Target, integrase from Pseudomonas (possibly a single domain): MALVGRRDGRNFDYGRQLSYAGPQALKDMFGGGHYGTVRAHCDRWLVFVKWCRSEEGPGVNDTRKIERQVLTNYVAHLRCLVERGGLAISTAQNRLSSVNRTIAVLPQPQLLADL

Starting antibody Fv, with heavy (H:) and light (L:) chains each numbered sequentially: VH: QVQLVQSGAEVKKPGSSVKVSCKASGYSVTSHYMNWVRQAPGQGLEWMGEIFFGNGDTYYNEKFKAKATITADKSTSTAYMELSSLRSEDTAVYYCARDNIDNPGALDYWGQGTTVTVSS VL: DIQMTQSPSSLSASVGDRVTITCRASQDIFYSLNWYQQKPGKAPKLLIYYTDRLQSGVPSRFSGSGSGTDFTFTISSLQPEDIATYFCQQDAKSPYTFGGGTKVEIK

Backbone model:
């Protein structure tokens, strides 16, 4: 129940900046409670946002610019970190799970990625 | 070493305009927002807006949208803020400040400030 | 706009004292709260971000706590160099907004 978002009929406008929009969407998904769990998802979302803004990523902080290729490239980035021993596979899976959960409730919800 | 160096103090007449510059060094500007914050004499801080160097995306505090124009030139690593139709209540110190990439709403490095004085 | 109410507006304490400053948001800002120190004639300096994360190079006597609408900033043992005005700031919703400040002085 706490992790189930309602998407149909919603008129949420979280704004276009990834760093604002994601945390708002995650907080709303959990119904305003579960601060520890929500904070963990927000932290993983912000790791994705940092990559999105970086020269190694697409150089954006806009929800409208999170297309399938951005998510595909993020998966490749996470795989590279895991293969080099710089990130545990479970951590990479959690990061992707948090990104997928956040994107599911943002204005462009058809984009999902899998590791 | 991150450094933000602002243009010098300005004394302006009512009705004129001023353009304040903020030159960044010591980091890759394209991944950061540059923010503008003002502080009137003896008063608190007001966030005015921000620009993303990477693509020029700009966001304003609605209070200042008609007053301020924020721009950036990533080839020179310099952000600008132009204030138009100056009035005496625009007298303040204007700061540029970089966002913290680990927490984008936190402002981790600040310029030294530019004092703009509007007097008749 | 989200309004940030800081208290007290000023305080005096002795060197070594524990100092506590509070900040209240007009609506839920989760953990999106930052703390700055500003000395006279100088730009603000970020001390704490995201409620309780210490900025690099900031002494460990500074700390933050809270969530939702109620936040606390603490100096565990006040030092002479901590004379300054301290501001909270929310970054949950644009426009970012600051508290009115707390001026800290040494007795």
């Amino acid at each position: 129940m706490a992790l189930v978002g309602r998407r149909d009929g919603r008129n949420f406008d979280y704004g276009r900046q990834l760093s604002y929009a994601g945390p708002q969407a995650l907080k709303d998904m959990f119904g305003g409670g579960h601060y520890g769990t929500v904070r963990a998802h927000c932290d993983r979302w912000l790791v994705f946002v940092k990559w999105c803004r970086s020269e190694e990523g697409p150089g954006v902080n806009d929800t409208r610019k999170i297309e399938r290729q951005v998510l595909t490239n993020y998966v490749a980035h996470l795989r590279c970190l895991v293969e080099r021993g710089g990130l545990a596979i479970s951590t990479a899976q959690n990061r992707l799970s948090s990104v997928n959960r956040t994107i599911a409730v943002l204005p462009q919800p058809q984009l999902l990625a899998d590791l | 070493q991150v450094q933000l160096v602002q243009s010098g103090a300005e004394v302006k007449k009512p009705g004129s305009s001023v353009k304040v510059s903020c030159k960044a060094s010591g980091y890759s500007v394209t991944s950061h927002y540059m923010n503008w914050v003002r502080q009137a004499p003896g008063q608190g801080l007001e966030w005015m807006g921000e620009i993303f160097f990477g693509n020029g995306d700009t966001y304003y505090n609605e209070k200042f949208k008609a007053k301020a124009t924020i721009t950036a030139d990533k080839s020179t690593s310099t952000a600008y803020m132009e204030l138009s139709s100056l009035r005496s209540e625009d007298t303040a110190v204007y700061y540029c400040a970089r966002d913290n990439i680990d927490n984008p709403g936190a402002l981790d490095y600040w310029g030294q400030g530019t004092t703009v004085t509007v007097s008749s | 706009d989200i309004q940030m109410t800081q208290s007290p507006s000023s305080l005096s304490a002795s060197v070594g004292d524990r100092v506590t400053i509070t900040c209240r948001a007009s609506q839920d800002i989760f953990y999106s709260l930052n703390w700055y120190q500003q000395k006279p004639g100088k730009a603000p300096k970020l001390l704490i971000y995201y409620t309780d994360r210490l900025q690099s190079g900031v002494p460990s006597r500074f700390s933050g706590s809270g969530s939702g609408t109620d936040f606390t900033f603490t100096i565990s043992s006040l030092q002479p160099e901590d004379i300054a005005t301290y501001f909270c700031q929310q970054d949950a919703k644009s426009p970012y907004t600051f508290g009115g400040g707390t001026k800290v002085e040494i007795k």

All structures and changes in binding described here are computed predictions, and none has been confirmed by measurement.

## Mutant 1: H:Asp102

Problem: In CDR-H3, H:Asp102 forms a salt bridge with the target's Lys50 (target residues carry no prefix). What happens on mutating H:aspartate 102 to glutamine?

Solution: Predicted affinity decreases, so the starting design stays. Glutamine only grazes Leu46 and Lys50. It is polar but neutral, which suggests that the negative charge matters here.

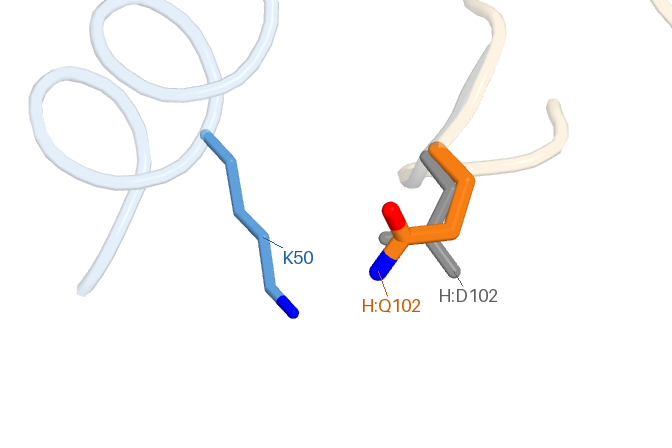
H:Aspartate 102 to glutamine beside Lys50, with the old side chain gray, the new one orange and the target blue. Only one of the repeated predictions is pictured each time, with dashes for its possible hydrogen bonds; the text goes by what most predictions agree on, which may be fewer bonds.

## Mutant 2: H:Glu50

Problem: H:Glu50, in CDR-H2, hydrogen-bonds to Gln17. How does mutating H:glutamate 50 to arginine affect binding?

Solution: The mutant is less likely to bind, by the model, and is dropped. Arginine rests against Tyr20 and the antibody shifts. New contacts appear, including a salt bridge from H:Asp57 to Arg16, but hydrogen bonds from H:Ser28 to Glu55 and from H:Ser31 to Arg53 vanish. The long, positive side chain probably fits the original arrangement poorly.

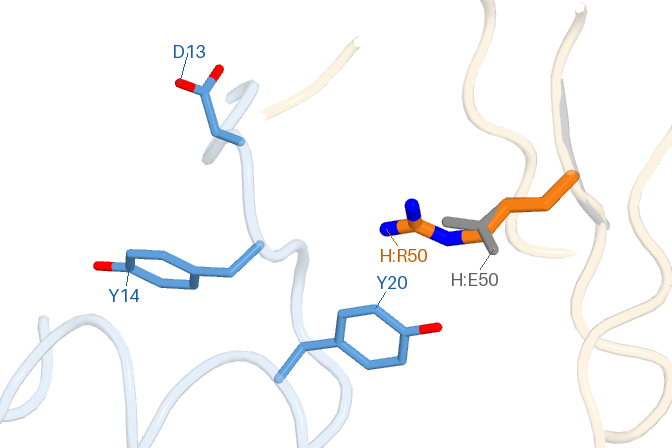
H:Glutamate 50 to arginine near Asp13, Tyr14 and Tyr20, with the old binder overlaid on the new pose.

## Mutant 3: H:Tyr33 and H:Ile101

Problem: H:Tyr33, in CDR-H1, hydrogen-bonds to Gln17 and Asn61, while H:Ile101, in CDR-H3, lies against Lys50. What follows from mutating H:tyrosine 33 to arginine and H:isoleucine 101 to asparagine?

Solution: Predicted affinity decreases sharply, and both mutations are discarded. The antibody cannot be placed reliably, so its new contacts are unknown. Positive charge near Arg53 or lost nonpolar contact with Lys50 could be responsible.

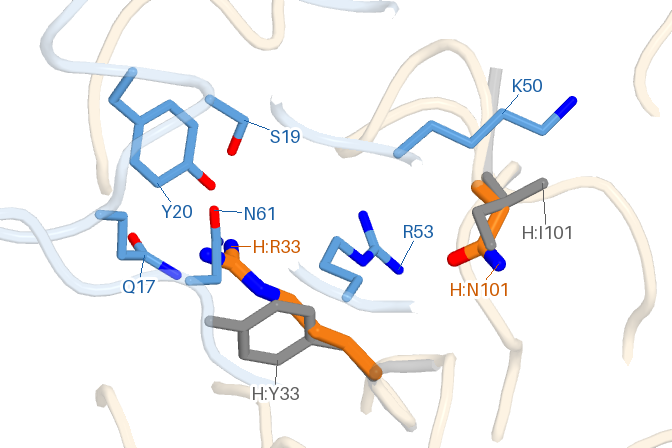
H:Tyrosine 33 to arginine and H:isoleucine 101 to asparagine, overlaid on the earlier pose near Gln17, Lys50, Arg53 and Asn61.

## Mutant 4: H:Gly54 and L:Ala92

Problem: H:Gly54, in CDR-H2, makes no lasting target contact, and L:Ala92, in CDR-L3, just brushes Tyr20 and Gln24. What is the effect of mutating H:glycine 54 to arginine and L:alanine 92 to phenylalanine?

Solution: Predicted affinity increases, making this the best design so far. H:Arg54 hydrogen-bonds to the backbone of Arg53 and Ser54 and leans on Gly59. L:Phe92 covers Pro23, Gln24 and Lys27 along a helix, and its backbone hydrogen-bonds to Gln24. Elsewhere, H:Asp57 gains a salt bridge with Lys65, while L:Asp28 loses a backbone hydrogen bond to Lys27. Both larger side chains reach underused surface, so either or both may help.

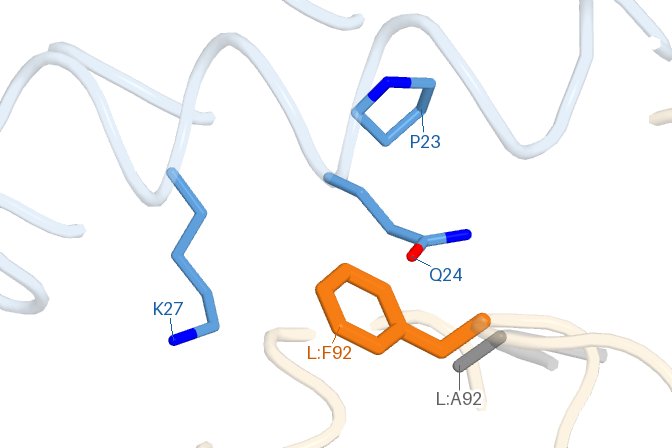
L:Alanine 92 to phenylalanine beside Pro23, Gln24 and Lys27.

## Mutant 5: H:His32 and H:Arg54

Problem: H:His32, in CDR-H1, scarcely reaches Arg53, and H:Arg54 bonds to the target's backbone. How does the design respond to mutating H:histidine 32 to aspartate and H:arginine 54 to glutamate?

Solution: By the model, it is far less likely to bind, and neither mutation is kept. No dependable pose emerges. Glutamate cannot donate hydrogen bonds to backbone carbonyls, and both new acids may be repelled by Glu55, though their effects cannot be separated.

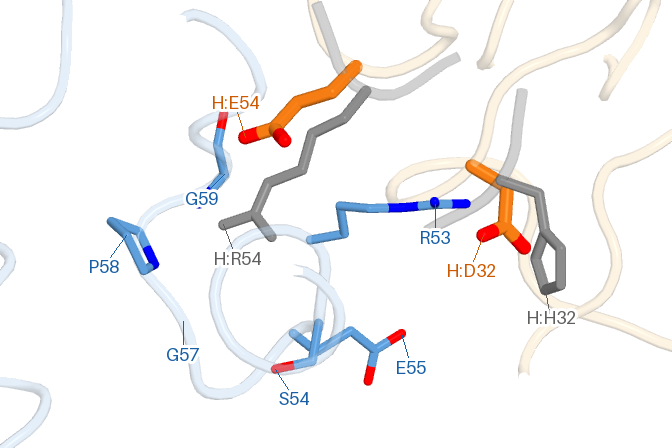
H:Arginine 54 to glutamate and H:histidine 32 to aspartate, overlaid on the earlier pose near Arg53, Ser54, Glu55 and Gly59.

## Mutant 6: L:Phe92

Problem: L:Phe92 lies across Pro23, Gln24 and Lys27. What does mutating L:phenylalanine 92 to serine do?

Solution: Predicted affinity decreases, so phenylalanine stays. Serine hydrogen-bonds to Gln24 but gives up the packing, and H:Glu50 loses its bond to Gln17. A small polar group apparently cannot replace the ring's broad contact.

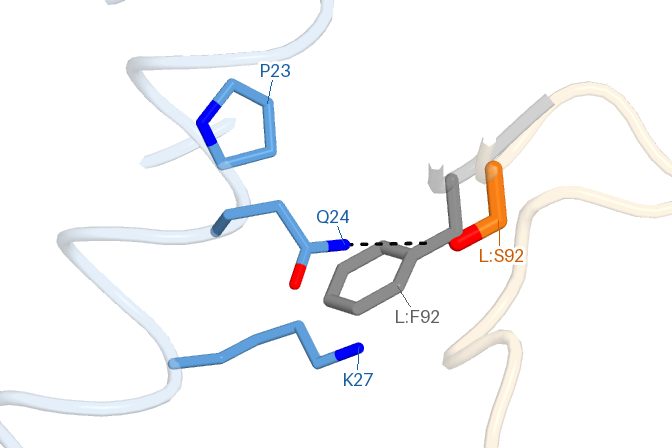
L:Phenylalanine 92 to serine beside Pro23, Gln24 and Lys27.

## Mutant 7: L:Phe92 again

Problem: With the ring still on that helix, what about mutating L:phenylalanine 92 to valine?

Solution: This mutant is also less likely to bind, by the model, and is set aside. Valine retains only the backbone hydrogen bond to Gln24, and L:Ser94 loses its packing on Tyr20. Together with serine, this suggests that the site needs reach as well as nonpolar character.

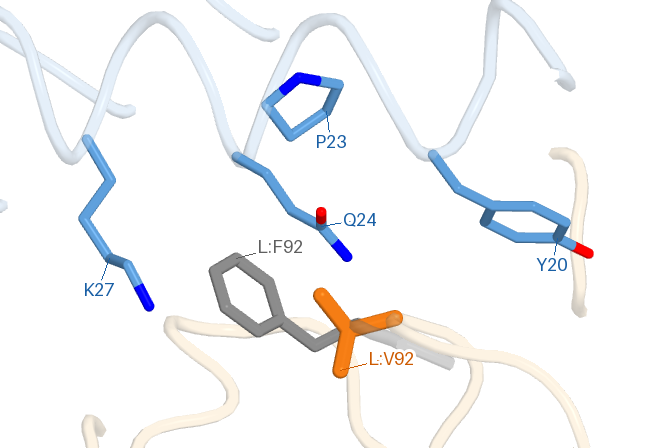
L:Phenylalanine 92 to valine near Tyr20, Pro23, Gln24 and Lys27.

## Mutant 8: L:Asp28 and L:Phe30

Problem: In CDR-L1, L:Asp28 forms a salt bridge with Lys27 and a hydrogen bond with Tyr35, while L:Phe30 nestles against Tyr35, Val38, Arg39 and Cys42. What comes of mutating L:aspartate 28 to asparagine and L:phenylalanine 30 to tryptophan?

Solution: A large decrease in predicted affinity leaves the best design so far unchanged. The mutant's placement is too uncertain to assign contacts. Asparagine removes a charge and tryptophan may crowd the helix, so either could be the cause.

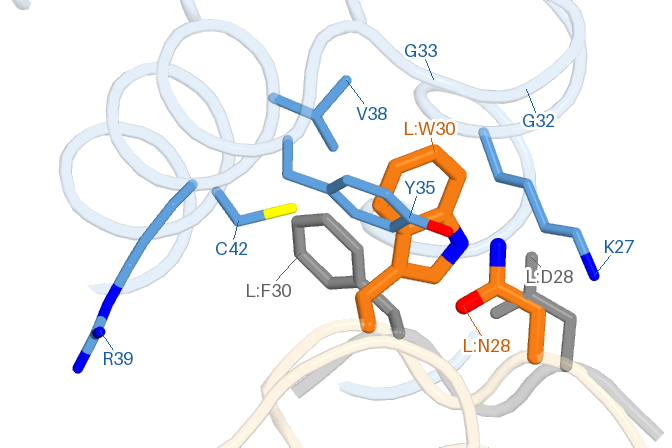
L:Phenylalanine 30 to tryptophan and L:aspartate 28 to asparagine near Lys27, Tyr35, Val38, Arg39 and Cys42.

## Mutant 9: H:Phe52

Problem: H:Phe52, in CDR-H2, rests on Arg53. How does the design fare on mutating H:phenylalanine 52 to glutamine?

Solution: Predicted affinity decreases, and the mutation is dropped. Glutamine only skims Asn61, and the salt bridge from H:Asp57 to Lys65 disappears. An aromatic face probably suits the flat, positive end of Arg53 better than a flexible amide does.

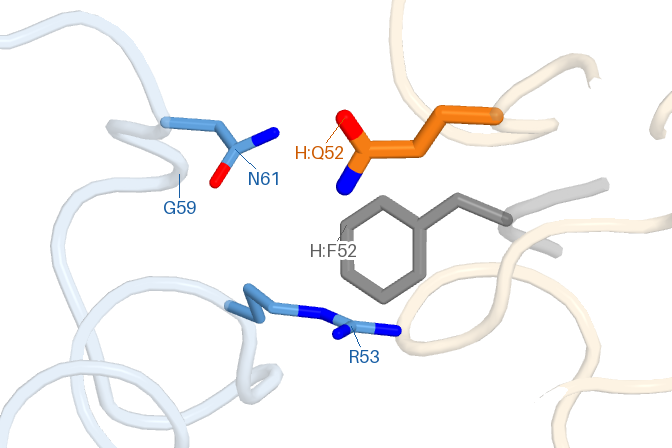
H:Phenylalanine 52 to glutamine near Arg53, Gly59 and Asn61.

## Mutant 10: H:Tyr33

Problem: H:Tyr33 now packs against Gln17, Arg53 and Asn61, and hydrogen-bonds to Asn61. What happens on mutating H:tyrosine 33 to phenylalanine?

Solution: The mutant is more likely to bind, by the model, and becomes the best design so far. The ring keeps all three neighbors without the hydrogen bond. H:Asn55 gains a bond to the backbone of Gly59, and H:Asp57 no longer sits close to the like-charged Asp62, although two hydrogen bonds to Arg53 are lost. The hydroxyl seems dispensable, and the benefit may come from these nearby adjustments.

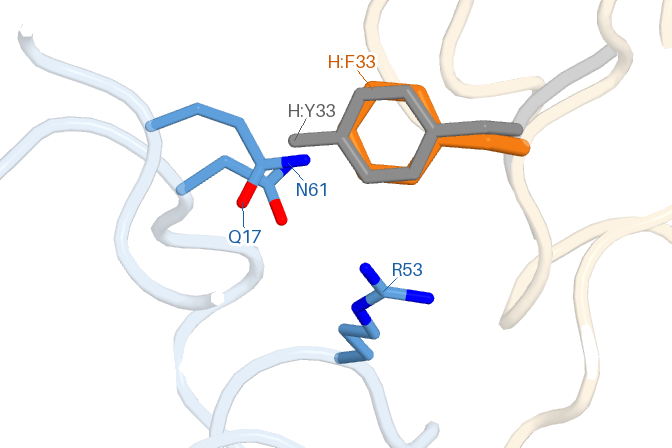
H:Tyrosine 33 to phenylalanine among Gln17, Arg53 and Asn61.

## Mutant 11: L:Tyr31

Problem: L:Tyr31, in CDR-L1, lies against Tyr35 and Arg39. What results from mutating L:tyrosine 31 to tryptophan?

Solution: Predicted affinity decreases greatly, so tyrosine remains. Tryptophan keeps both contacts and adds Val38, but L:Phe30 loses Arg39 and H:Asn55 loses its bond to Gly59. The wider ring may crowd its neighbor, though the contacts do not fully explain so large a drop.

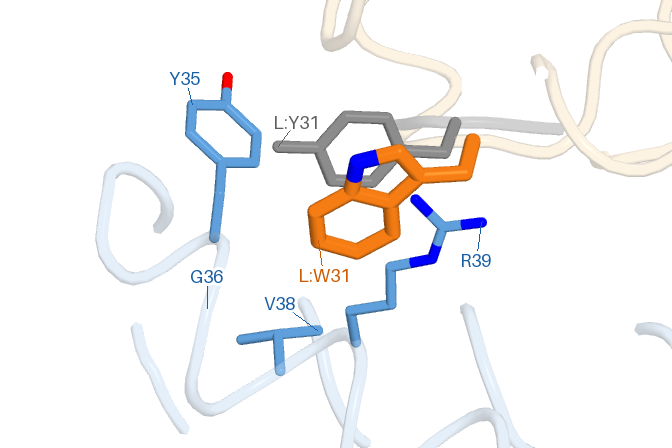
L:Tyrosine 31 to tryptophan beside Tyr35, Val38 and Arg39.

## Mutant 12: H:Arg54 and L:Arg53

Problem: H:Arg54 now hydrogen-bonds to the backbone of Ser54 and Gly57. L:Arg53, in CDR-L2, forms a salt bridge with Asp43 but sits near the positive Arg39. What is the effect of mutating H:arginine 54 to tyrosine and L:arginine 53 to tyrosine?

Solution: The model makes this mutant much less likely to bind, and both arginines stay. H:Tyr54 retains only the packing on Gly59, and L:Tyr53 hardly reaches Arg39 or Asp43. The lost hydrogen bonds and salt bridge plausibly outweigh any relief from repulsion, but each mutation's share is unknown.

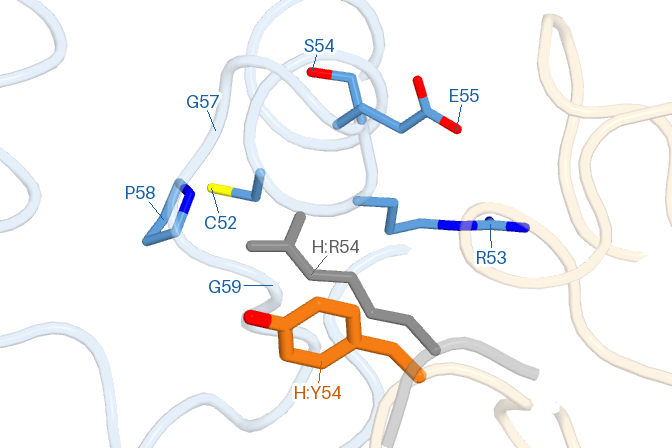
H:Arginine 54 to tyrosine near Ser54, Gly57 and Gly59.

## Mutant 13: H:Ser31 and L:Asp28

Problem: H:Ser31, in CDR-H1, touches Arg53 and hydrogen-bonds to its backbone, while L:Asp28 holds Lys27 and Tyr35. What follows from mutating H:serine 31 to glutamate and L:aspartate 28 to phenylalanine?

Solution: Predicted affinity decreases steeply, and the pair is discarded. H:Glu31 contacts Arg53, Ser54 and the backbone of Glu55. L:Phe28 packs against Lys27 and Tyr35 but forms neither the salt bridge nor the hydrogen bond. As in mutant 8, losing this aspartate may be costly, but it never changes alone.

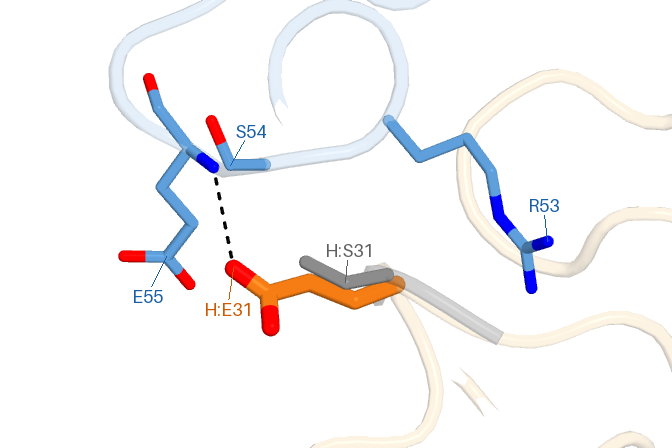
H:Serine 31 to glutamate beside Arg53, Ser54 and Glu55.

## Mutant 14: H:Phe33 and L:Tyr31

Problem: H:Phe33 sits against Gln17, Arg53 and Asn61, and L:Tyr31 against Tyr35 and Arg39. What happens on mutating H:phenylalanine 33 to serine and L:tyrosine 31 to phenylalanine?

Solution: Predicted affinity increases, and both mutations are kept. H:Ser33 makes only faint contact with Arg53 and Asn61, while L:Phe31 preserves the tyrosine's packing. H:Ser28 regains its hydrogen bond to Glu55 and H:Tyr59 gains one to Asp62, though H:Asn55 loses its bond to Gly59. The contacts do not clearly explain the gain or assign it to either mutation, but a ring at heavy position 33 appears unnecessary.

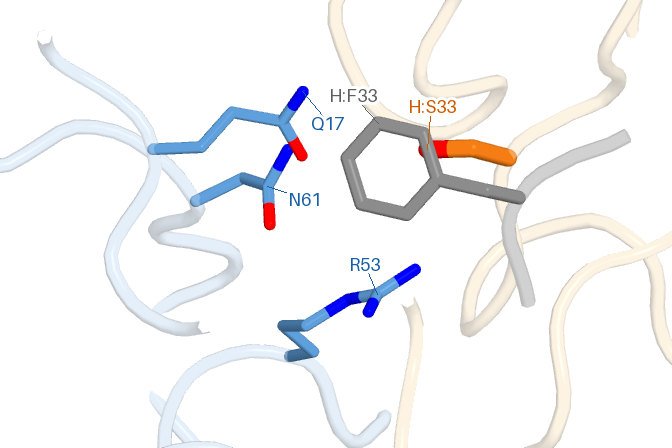
H:Phenylalanine 33 to serine near Gln17, Arg53 and Asn61.

## The resulting design

Mutant 14 is the best design overall. It differs from the start at H:Ser33, H:Arg54, L:Phe31 and L:Phe92, has a confidently modelled interface, and is far more likely to bind, by the model.

Its sequence: VH: QVQLVQSGAEVKKPGSSVKVSCKASGYSVTSHSMNWVRQAPGQGLEWMGEIFFRNGDTYYNEKFKAKATITADKSTSTAYMELSSLRSEDTAVYYCARDNIDNPGALDYWGQGTTVTVSS VL: DIQMTQSPSSLSASVGDRVTITCRASQDIFFSLNWYQQKPGKAPKLLIYYTDRLQSGVPSRFSGSGSGTDFTFTISSLQPEDIATYFCQQDFKSPYTFGGGTKVEIK

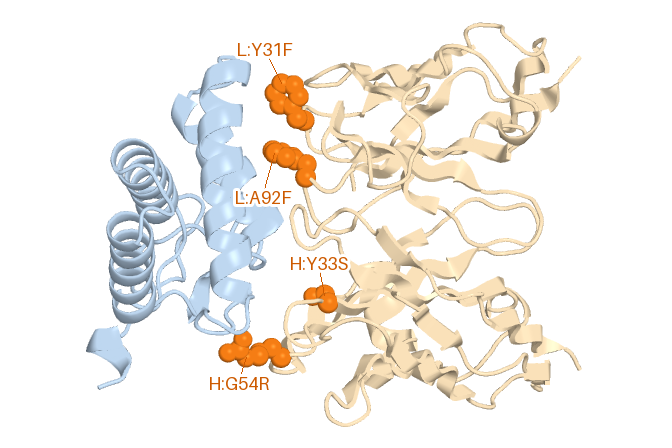
The whole final complex, with the target pale blue, the binder pale orange and side chains that differ from the start as orange spheres.

## What this target wants

The predictions favor acids facing the target's positive side chains. The clearest case is H:Asp102 at Lys50, followed by L:Asp28 at Lys27. H:Asp99 at Arg53 and L:Asp52 at Arg39 fit the pattern but are untested.

They also favor aromatic rings on the helices: L:Phe92 over Pro23, Gln24 and Lys27, H:Phe52 on Arg53, and L:Phe30 and L:Phe31 against Tyr35 and Arg39. Arginine appears to suit heavy position 54, where it bonds to the backbone of Ser54 and Gly57, and light position 53, opposite Asp43, although both changed only in paired mutations. Heavy position 33 needs no tyrosine hydroxyl and, at least alongside L:Phe31, can be small.

The predictions disfavor neutralizing the salt-bridging acids, replacing H:Glu50 with arginine, shrinking L:Phe92, giving up the ring of H:Phe52, and placing tryptophan at light position 31, where extra contact comes with much weaker predicted binding.